User: The target is the CRISPR system Cms protein Csm2 from Chloroflexota: MSRINLNAIVVQGDAATLVAEAEELGKQLVQQRLSTSQIRNIFGTVRRIEMNWPERPQDEAERQRVTKSQRELLLLKPKMAYQAKRERGRGVGMLTDVLSEAIDLVGKDRTKFQHFVDFFEAILAYHKAHGGN

The starting antibody Fv, numbered sequentially along each chain, is: VH: QVQLVQSGAEVKKPGASVKVSCKASGYTLIYVYVNWVRQATGQGLEWMGWIQEILGITGYAQKFQGRVTMTRNTSISTAYMELSSLRSEDTAVYYCARQPYSSPAYFLYYWGQGTTVTVSS VL: QSVLTQPPSVSAAPGQKVTISCSGSSSNSLGGGVSWYQQLPGTAPKLLIYDNNKRQSGIPDRFSGSKSGTSATLGITGLQTGDEADYYCGTRDGNSPRGKVFGGGTKLTVL

Computed backbone of the complex, before any changes:
């Protein structure tokens, strides 16, 4: 279990918890010398999924896009695990372990997916705000 | 108190571009989405897009894809919106507005004073 | 171009109550939460209500919001002549990441 309250963040959509936990993790990632170049492809994949995941599917094609998007999100987990093994230092693994646990809480729920995206963005924003590269 | 101060009015010819600035003053905005909304005379509000100030990532309304570019300079707390290939129907007041960092809240908390852009020959 | 439907105008006398409706459509059920903005003549919009019924700091409690099904309502009691303005509802555009959409606006006249 992550020490981060991911249920409050992803399932419940608690914005105060999201912001506080993202800032703390962002600071830790600066200390672990995470570079945004190490995670760029993962963040790009998440942004692409967000662009393609309809909020209110209105026909079968859009419902199939939901299924495809959730599958792509789940397949991000092994990609993150592989990248954490390839990268030097603990920063990538620290981030990807948290993100992998958060993905498990999303399921097919577009609102929970948005909470996950918000959290990932907040972590990267605070990482940069606190001096990360 | 947070204030968003926008650049002055612009008069442009069709086919030109305009770049409007939006500076946060009196308070540093570190982590927010800056949204751009326009309003033609006697018309309603039209959302154009956002830029995430720290990361520089953007999202544009489909209507403006290919014509709008949103940028920022975080060292001076300033966001920019550039609209190209201007037409007379782009004549409007252009607002910047701050979106709070929270989900699922999709509201615009602070607004700039507006920048009038007039497109005429 | 308005996905959200508002009456074009409403009016009431000072001291009375008025409500302004905001109706979703087949493409927007208001599930992202509703905000309400006041635009006084010649000024920028100002946030009144967010997340359906939460009042922004500094907004008097005579302004209220509610949502039921695919419809939202702004209520204003104790009308004052300074309340004469355009009022817009806003919500999430479900087909654009973090996109926003507004109603067409309602002109409130205080007679």
């Amino acid at each position: 279990m992550s020490r981060i309250n991911l249920n409050a963040i992803v399932v419940q959509g608690d914005a105060a918890t999201l912001v506080a936990e993202a800032e703390e993790l962002g600071k830790q990632l600066v200390q672990q010398r995470l570079s945004t170049s190490q995670i760029r492809n993962i963040f790009g994949t998440v942004r692409r999924i967000e662009m393609n995941w309809p909020e209110r599917p209105q026909d079968e094609a859009e419902r199939q896009r939901v299924t495809k998007s959730q599958r792509e999100l789940l397949l991000l987990k092994p990609k993150m695990a592989y990248q954490a093994k390839r990268e030097r230092g603990r920063g990538v693994g620290m981030l990807t372990d948290v993100l992998s646990e958060a993905i498990d809480l999303v399921g097919k729920d577009r609102t929970k997916f948005q909470h996950f995206v918000d959290f990932f963005e907040a972590i990267l924003a605070y990482h940069k705000a606190h001096g990360g590269n | 108190q947070v204030q968003l101060v926008q650049s002055g009015a612009e008069v442009k010819k069709p086919g030109a571009s305009v770049k409007v600035s939006c500076k946060a003053s009196g308070y540093t905005l570190i982590y927010v989405y800056v949204n751009w909304v326009r309003q033609a005379t006697g018309q309603g509000l039209e959302w154009m897009g956002w830029i995430q100030e720290i990361l520089g990532i953007t999202g544009y309304a489909q209507k403006f894809q290919g014509r709008v570019t949103m940028t920022r300079n975080t060292s001076i707390s300033t966001a920019y919106m550039e609209l190209s290939s201007l037409r007379s129907e782009d004549t409007a007041v252009y607002y910047c507005a701050r979106q709070p960092y929270s989900s699922p809240a999709y509201f615009l908390y602070y607004w700039g004073q507006g920048t009038t852009v007039t497109v005429s020959s | 171009q308005s996905v959200l439907t508002q009456p074009p105008s409403v009016s009431a006398a000072p001291g009375q109550k008025v409500t302004i409706s905001c109706s979703g459509s087949s493409s927007n059920s208001l599930g992202g939460g509703v905000s309400w903005y006041q635009q006084l003549p010649g000024t920028a919009p100002k946030l009144l209500i967010y997340d359906n019924n939460k009042r922004q700091s500094g907004i008097p409690d005579r302004f209220s919001g509610s949502k039921s099904g695919t419809s939202a309502t702004l209520g204003i009691t104790g009308l004052q002549t300074g309340d004469e303005a355009d009022y817009y509802c806003g919500t999430r555009d479900g087909n654009s990441p973090r996109g926003k959409v507004f109603g067409g606006g309602t002109k409130l006249t205080v007679l």

Reply: Every structure and outcome here is a computed prediction, not a laboratory measurement.

User: Heavy-chain Ser103 grazes target Gly13, Ala15, His115 and Asp118. Is binding up, down or flat after p.Ser103Lys?

Reply: Predicted binding is sharply down. No reliable complex emerges, perhaps because this spot lacks room for a long, charged side chain.

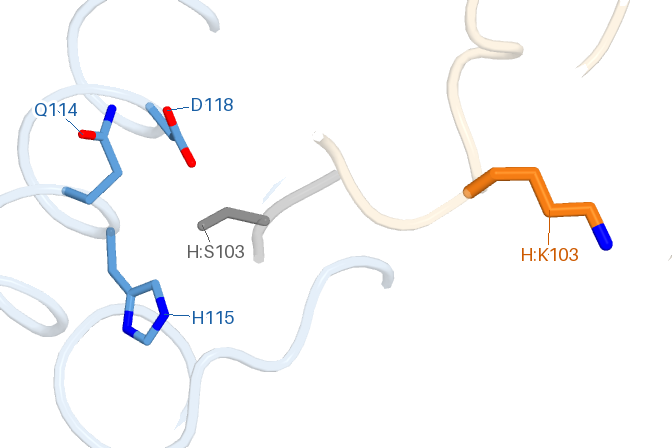
Heavy-chain p.Ser103Lys, overlaid on the earlier pose, with the old side chain gray, the new orange, and target Gln114, His115 and Asp118 blue. The close-ups each come from a single predicted structure, whose polar contacts are dashed; the text follows the consensus of the predictions, so the two can differ.

User: Heavy-chain Tyr31 brushes target Tyr126. Would p.Tyr31Leu bind better or worse than the baseline?

Reply: Better, by prediction, so it becomes the baseline. Leucine nestles against target Ala122 and Tyr126, suggesting that it fits this nonpolar helix surface better than a bulky ring.

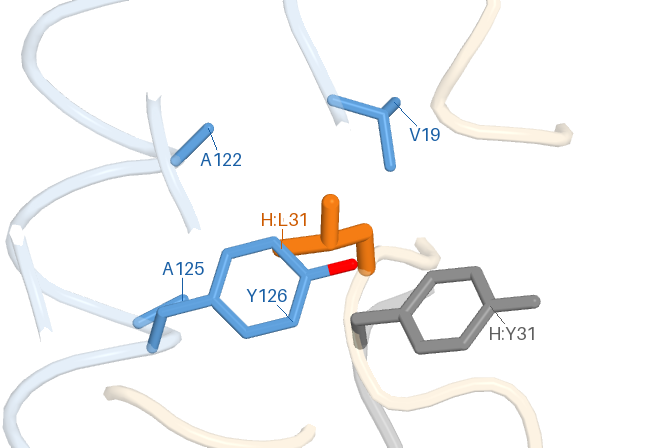
Heavy-chain p.Tyr31Leu with target Ala122 and Tyr126.

User: Heavy-chain Ser102 has no stable contact, while light-chain Arg98 forms salt bridges with target Glu50, Asp118 and Glu121. How does p.Ser102Arg/p.Arg98Glu alter recognition?

Reply: Modelled recognition worsens greatly, with no dependable pose. Glutamate facing three acidic residues probably repels them, though the two replacements are not separated.

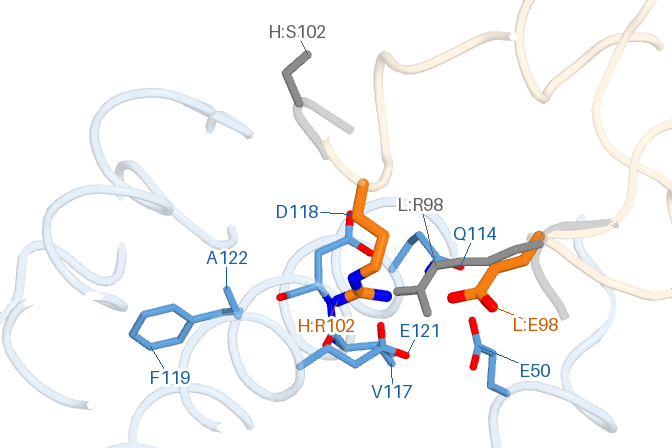
Light-chain p.Arg98Glu and heavy-chain p.Ser102Arg, overlaid near target Glu50, Asp118 and Glu121.

User: Heavy-chain Ile30 rests against target Tyr126 and Ala129. Does p.Ile30Gly help or hurt?

Reply: It hurts predicted binding. Glycine keeps neither contact, and heavy-chain Ile54 loses target Lys128. Covering this end of the helix probably takes a hydrophobic side chain.

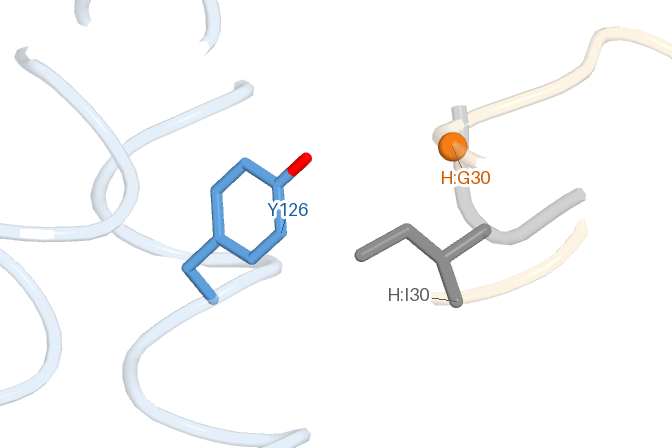
Heavy-chain p.Ile30Gly with target Tyr126.

User: Heavy-chain Tyr101 lies against target Asp118 and Ala122, hydrogen-bonding to the former's backbone. Light-chain Ser29 touches target Arg56. Light-chain Arg92 salt-bridges target Glu55, hydrogen-bonds to Gln114 and sits near like-charged Arg110. Is binding up, down or flat after p.Tyr101Arg/p.Ser29Tyr/p.Arg92Tyr?

Reply: Far down in the prediction, with no trustworthy placement. Losing the heavy-chain tyrosine's packing may matter, but any of the three could contribute.

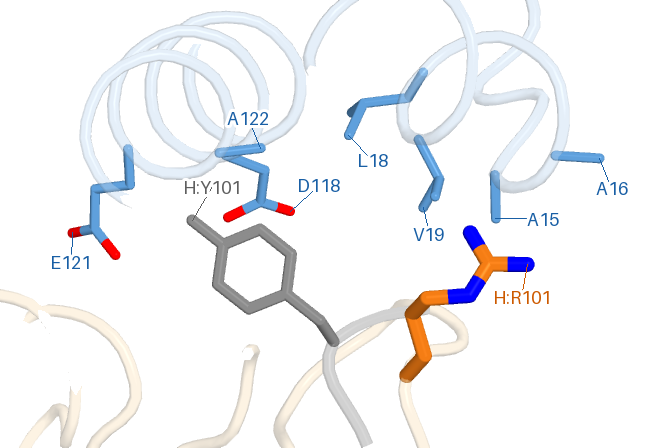
Heavy-chain p.Tyr101Arg, overlaid near target Asp118 and Ala122.

User: Heavy-chain Ile54 contacts target Ala125 and Lys128; heavy-chain Tyr101 and light-chain Arg92 have the partners just described. Would p.Ile54Tyr/p.Tyr101Val/p.Arg92His bind better or worse?

Reply: It is predicted to bind much worse, and its position is uncertain. Crowding at heavy-chain 54, reduced reach at 101 and a lost light-chain salt bridge are all plausible causes.

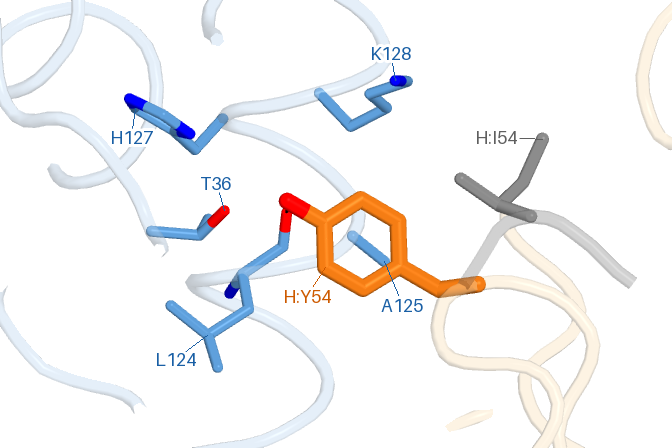
Heavy-chain p.Ile54Tyr with target Ala125 and Lys128.

User: Heavy-chain Gln52 skims target Glu121 and Ala125, heavy-chain Ile54 meets target Ala125 and Lys128, and heavy-chain Gln99 has no regular partner. How does p.Gln52Asn/p.Ile54Val/p.Gln99Arg alter recognition?

Reply: Computed recognition worsens severely, leaving no convincing complex. Asparagine may be too short to reach target Glu121, but this mutant cannot single it out.

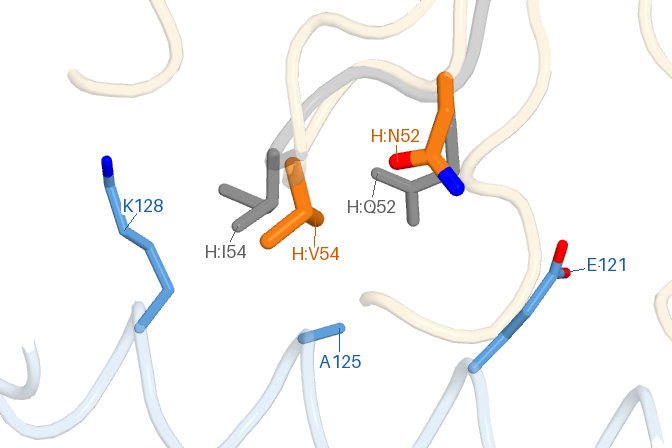
Heavy-chain p.Gln52Asn/p.Ile54Val with target Glu121, Ala125 and Lys128.

User: Heavy-chain Tyr101 engages target Asp118 and Ala122, light-chain Ser26 grazes target Gln58, and light-chain Gly94 lacks a lasting contact. Does p.Tyr101Val/p.Ser26Tyr/p.Gly94Thr help or hurt?

Reply: It hurts modelled binding. None of the new residues holds the target. Losing tyrosine's packing and backbone hydrogen bond is a likely cause, though not an isolated one.

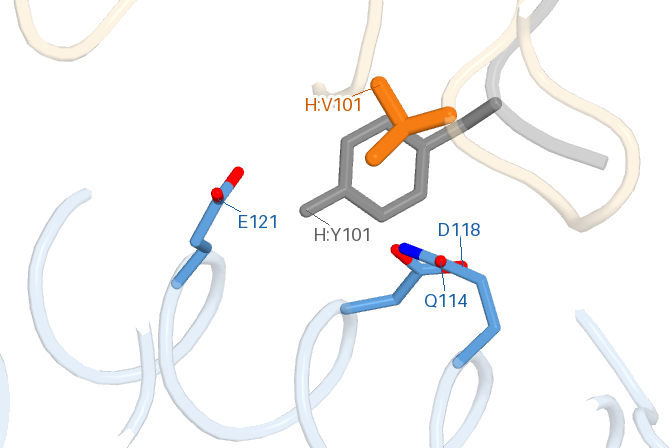
Heavy-chain p.Tyr101Val with target Gln114, Asp118 and Glu121.

User: Heavy-chain Leu31 sits against target Ala122 and Tyr126. Is binding up, down or flat after p.Leu31Val?

Reply: Predicted binding is down. Valine keeps target Tyr126 but trades Ala122 for Ala125, and heavy-chain Tyr101 loses its packing against target Asp118. Leucine seems to offer more reach than valine without tyrosine's bulk.

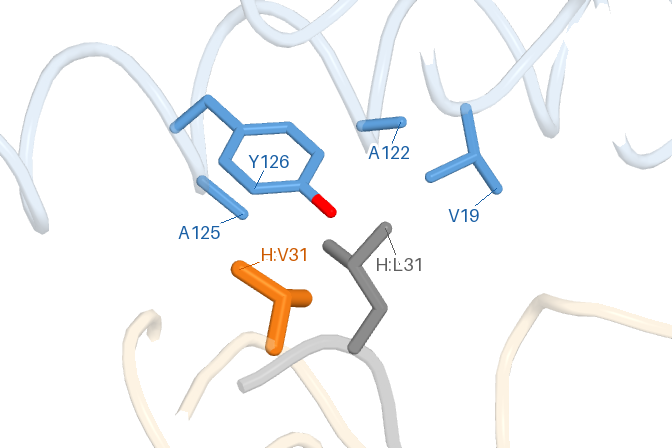
Heavy-chain p.Leu31Val with target Ala122, Ala125 and Tyr126.

User: Heavy-chain Leu55 covers target Leu124, Ala125 and Lys128, while heavy-chain Ser102 has no consistent partner. Would p.Leu55Ile/p.Ser102Asp bind better or worse?

Reply: Far worse, by prediction, with no reliable pose. Isoleucine's branching near the backbone could spoil the fit, or aspartate could repel the target's acidic patch.

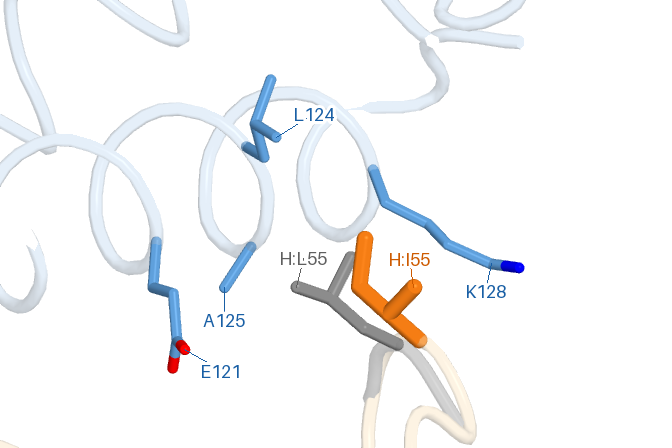
Heavy-chain p.Leu55Ile, overlaid near target Leu124, Ala125 and Lys128.

User: How does heavy-chain p.Leu55Arg alone alter recognition of that same patch?

Reply: Predicted recognition worsens drastically, and the antibody cannot be placed with confidence. Arginine probably brings charge onto a nonpolar surface beside the target's positive Lys128.

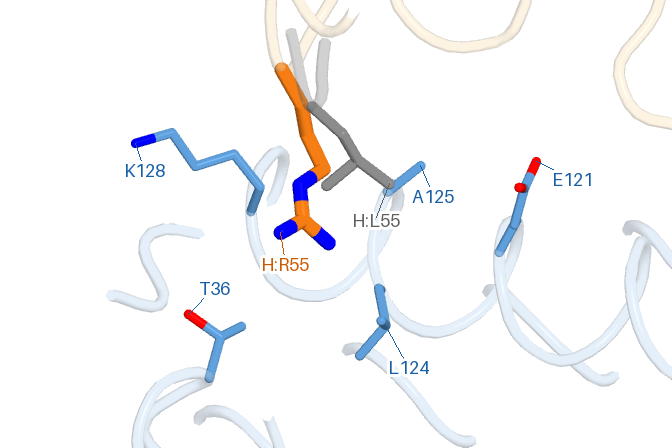
Heavy-chain p.Leu55Arg with target Leu124, Ala125 and Lys128.

User: Light-chain Arg92 engages target Glu55 and Gln114 near Arg110, and light-chain Asn95 brushes target Met51. Does p.Arg92Tyr/p.Asn95Arg help or hurt?

Reply: Neither: predicted binding is about the same, and the baseline stays. Tyrosine leans on target Glu55, while the new arginine finds no steady partner. Relief of repulsion from target Arg110 may offset the lost salt bridge and hydrogen bond.

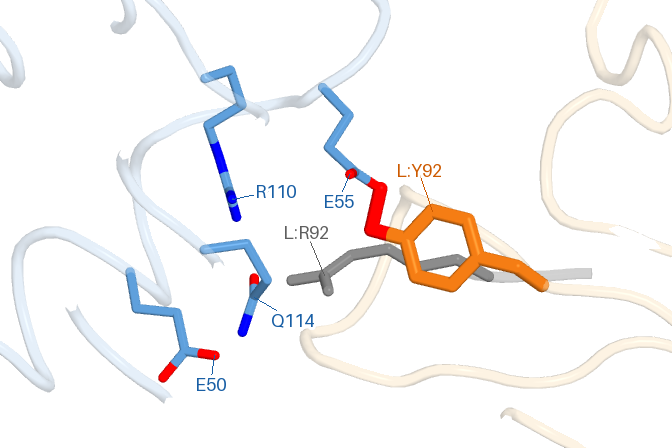
Light-chain p.Arg92Tyr with target Glu55, Arg110 and Gln114.

User: Heavy-chain Leu29 makes no persistent target contact. Is binding up, down or flat after p.Leu29Phe?

Reply: Computed binding is up, making this the baseline. Phenylalanine has no stable target partner either, so the contacts do not explain the gain.

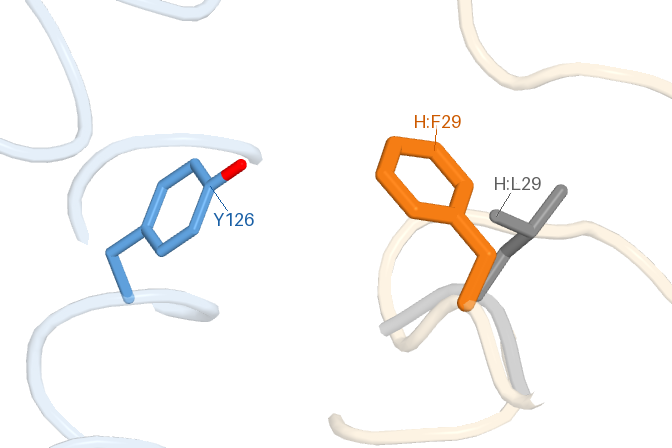
Heavy-chain p.Leu29Phe with target Tyr126.

User: Light-chain Asn52 and Gly94 lack steady contacts, while light-chain Pro97 rests on target Glu50 and Met51. Would p.Asn52Tyr/p.Gly94Pro/p.Pro97Gln bind better or worse?

Reply: Better in the prediction, so all three enter the baseline. Tyrosine lies against target Arg56, proline grazes Met51, and glutamine touches Arg47 and hydrogen-bonds to Glu50.

The pose also shifts. Heavy-chain Ile30 gains target Ala125, and heavy-chain Leu31 exchanges target Tyr126 for Asp118 and Glu121. Heavy-chain Ile54 and Ile57 lose target Lys128 and Arg47, respectively. The added contacts may outweigh these losses, but no single replacement can take credit.

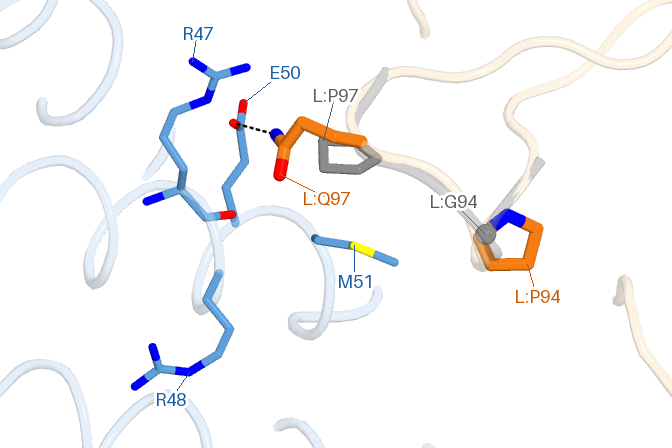
Light-chain p.Gly94Pro/p.Pro97Gln with target Arg47, Glu50 and Met51.

User: Heavy-chain Tyr33 presses against and hydrogen-bonds to target Glu121, and light-chain Gly33 skims target Arg56. Does p.Tyr33Asn/p.Gly33Gln help or hurt?

Reply: It hurts predicted binding. Neither new residue holds the target. Light-chain Gln97 gains a hydrogen bond to target Arg47, but light-chain Ser29 loses target Gln58 and Glu62, and light-chain Lys67 loses target Gln58. Asparagine may be too short, or the added glutamine may disturb its loop.

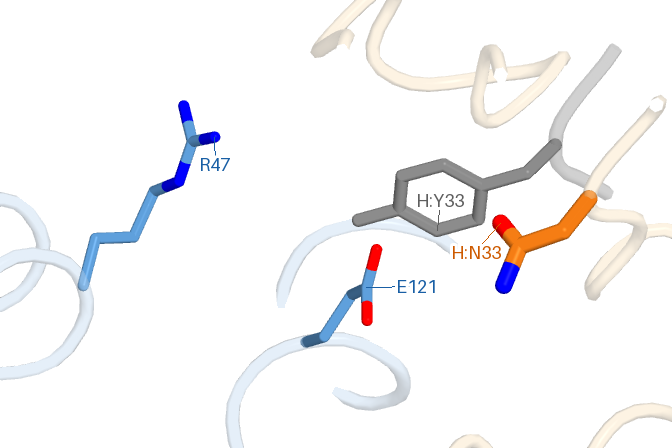
Heavy-chain p.Tyr33Asn with target Arg47 and Glu121.

User: Heavy-chain Ile54 now touches target Ala125, and heavy-chain Gln99 has no stable partner. Is binding up, down or flat after p.Ile54Val/p.Gln99Arg?

Reply: Modelled binding is up, and both join the baseline. Valine keeps target Ala125 and arginine makes no lasting contact, leaving the gain unexplained. The pair's earlier poor showing alongside heavy-chain p.Gln52Asn casts suspicion on that replacement, although the baseline also differs.

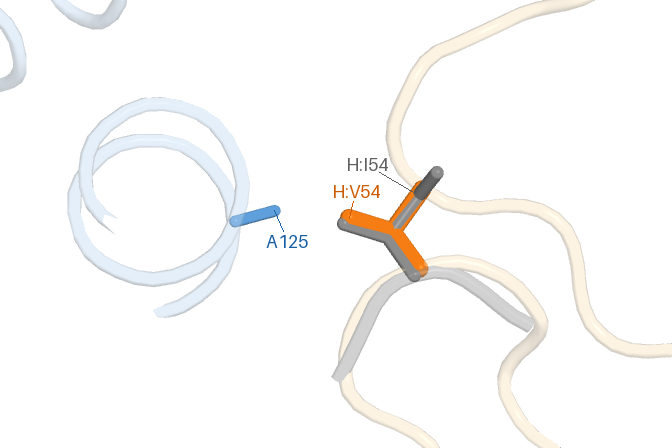
Heavy-chain p.Ile54Val with target Ala125.

User: Heavy-chain Tyr101 now rests on target Ala15, and light-chain Gly31 brushes target Glu55, Arg56 and Gln58. How does p.Tyr101Thr/p.Gly31Leu alter recognition?

Reply: Predicted recognition worsens greatly. Threonine has no steady contact, leucine meets target Glu62, and heavy-chain Pro104 gains target Glu55. Target Glu121 loses its packing with heavy-chain Tyr33 and its hydrogen bond with heavy-chain Gln52, while heavy-chain Leu55 loses target Lys128. Together, the replacements seem to loosen the hold on the helix.

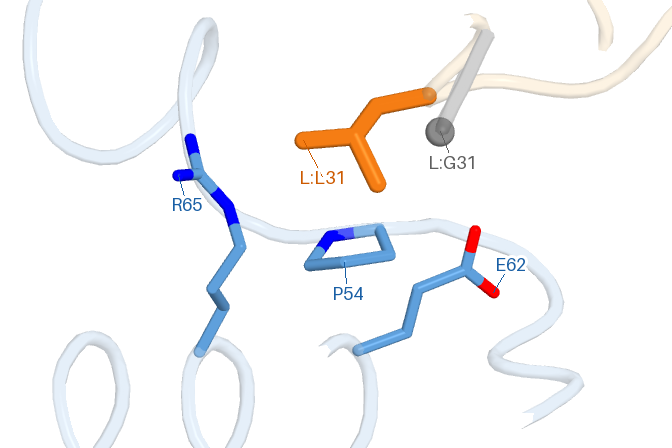
Light-chain p.Gly31Leu with target Pro54, Glu62 and Arg65.

User: Which design is best overall?

Reply: The one combining heavy-chain p.Leu29Phe/p.Tyr31Leu/p.Ile54Val/p.Gln99Arg with light-chain p.Asn52Tyr/p.Gly94Pro/p.Pro97Gln. It has a confidently modelled interface and is predicted to bind far better than the start: VH: QVQLVQSGAEVKKPGASVKVSCKASGYTFILVYVNWVRQATGQGLEWMGWIQEVLGITGYAQKFQGRVTMTRNTSISTAYMELSSLRSEDTAVYYCARRPYSSPAYFLYYWGQGTTVTVSS VL: QSVLTQPPSVSAAPGQKVTISCSGSSSNSLGGGVSWYQQLPGTAPKLLIYDYNKRQSGIPDRFSGSKSGTSATLGITGLQTGDEADYYCGTRDPNSQRGKVFGGGTKLTVL

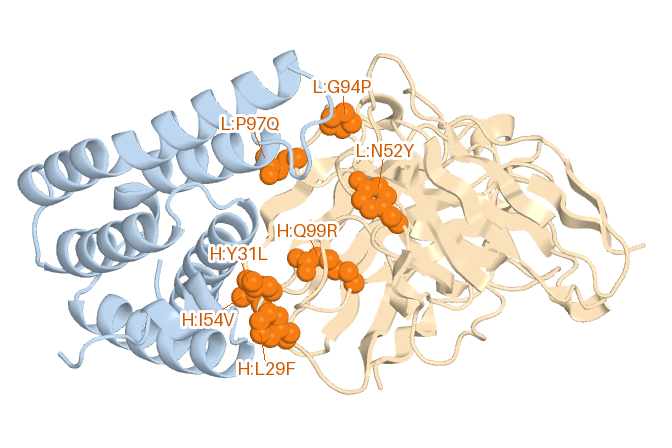
The whole final complex, with the target pale blue, the binder pale orange and the changed side chains as orange spheres.

User: What does this target want from a binder?

Reply: The predictions favor well-fitted nonpolar side chains along the target helix from Asp118 to Lys128, supplied by heavy-chain Ile30, Leu31, Val54 and Leu55. Alongside, aromatic heavy-chain Phe29 and Tyr101 cover target Val19 and Ala15 in the final complex.

The acidic patch favors hydrogen-bond donors and positive charge. Heavy-chain Tyr33 and Gln52 bond to target Glu121, light-chain Gln97 bonds to target Glu50, and light-chain Arg98 bridges both. At the target's Glu55 and Arg56 loop, light-chain Arg92 and Asp51 supply opposite charges and light-chain Tyr52 adds packing, though tyrosine also appears tolerable at light-chain 92.

The predictions argue against shrinking heavy-chain Ile30 or Leu31, and against long positive side chains at heavy-chain 55 or 103. Less certainly, because the evidence comes from combined replacements, they favor keeping heavy-chain Tyr33, Gln52 and Tyr101 and avoiding charge reversal at light-chain Arg98.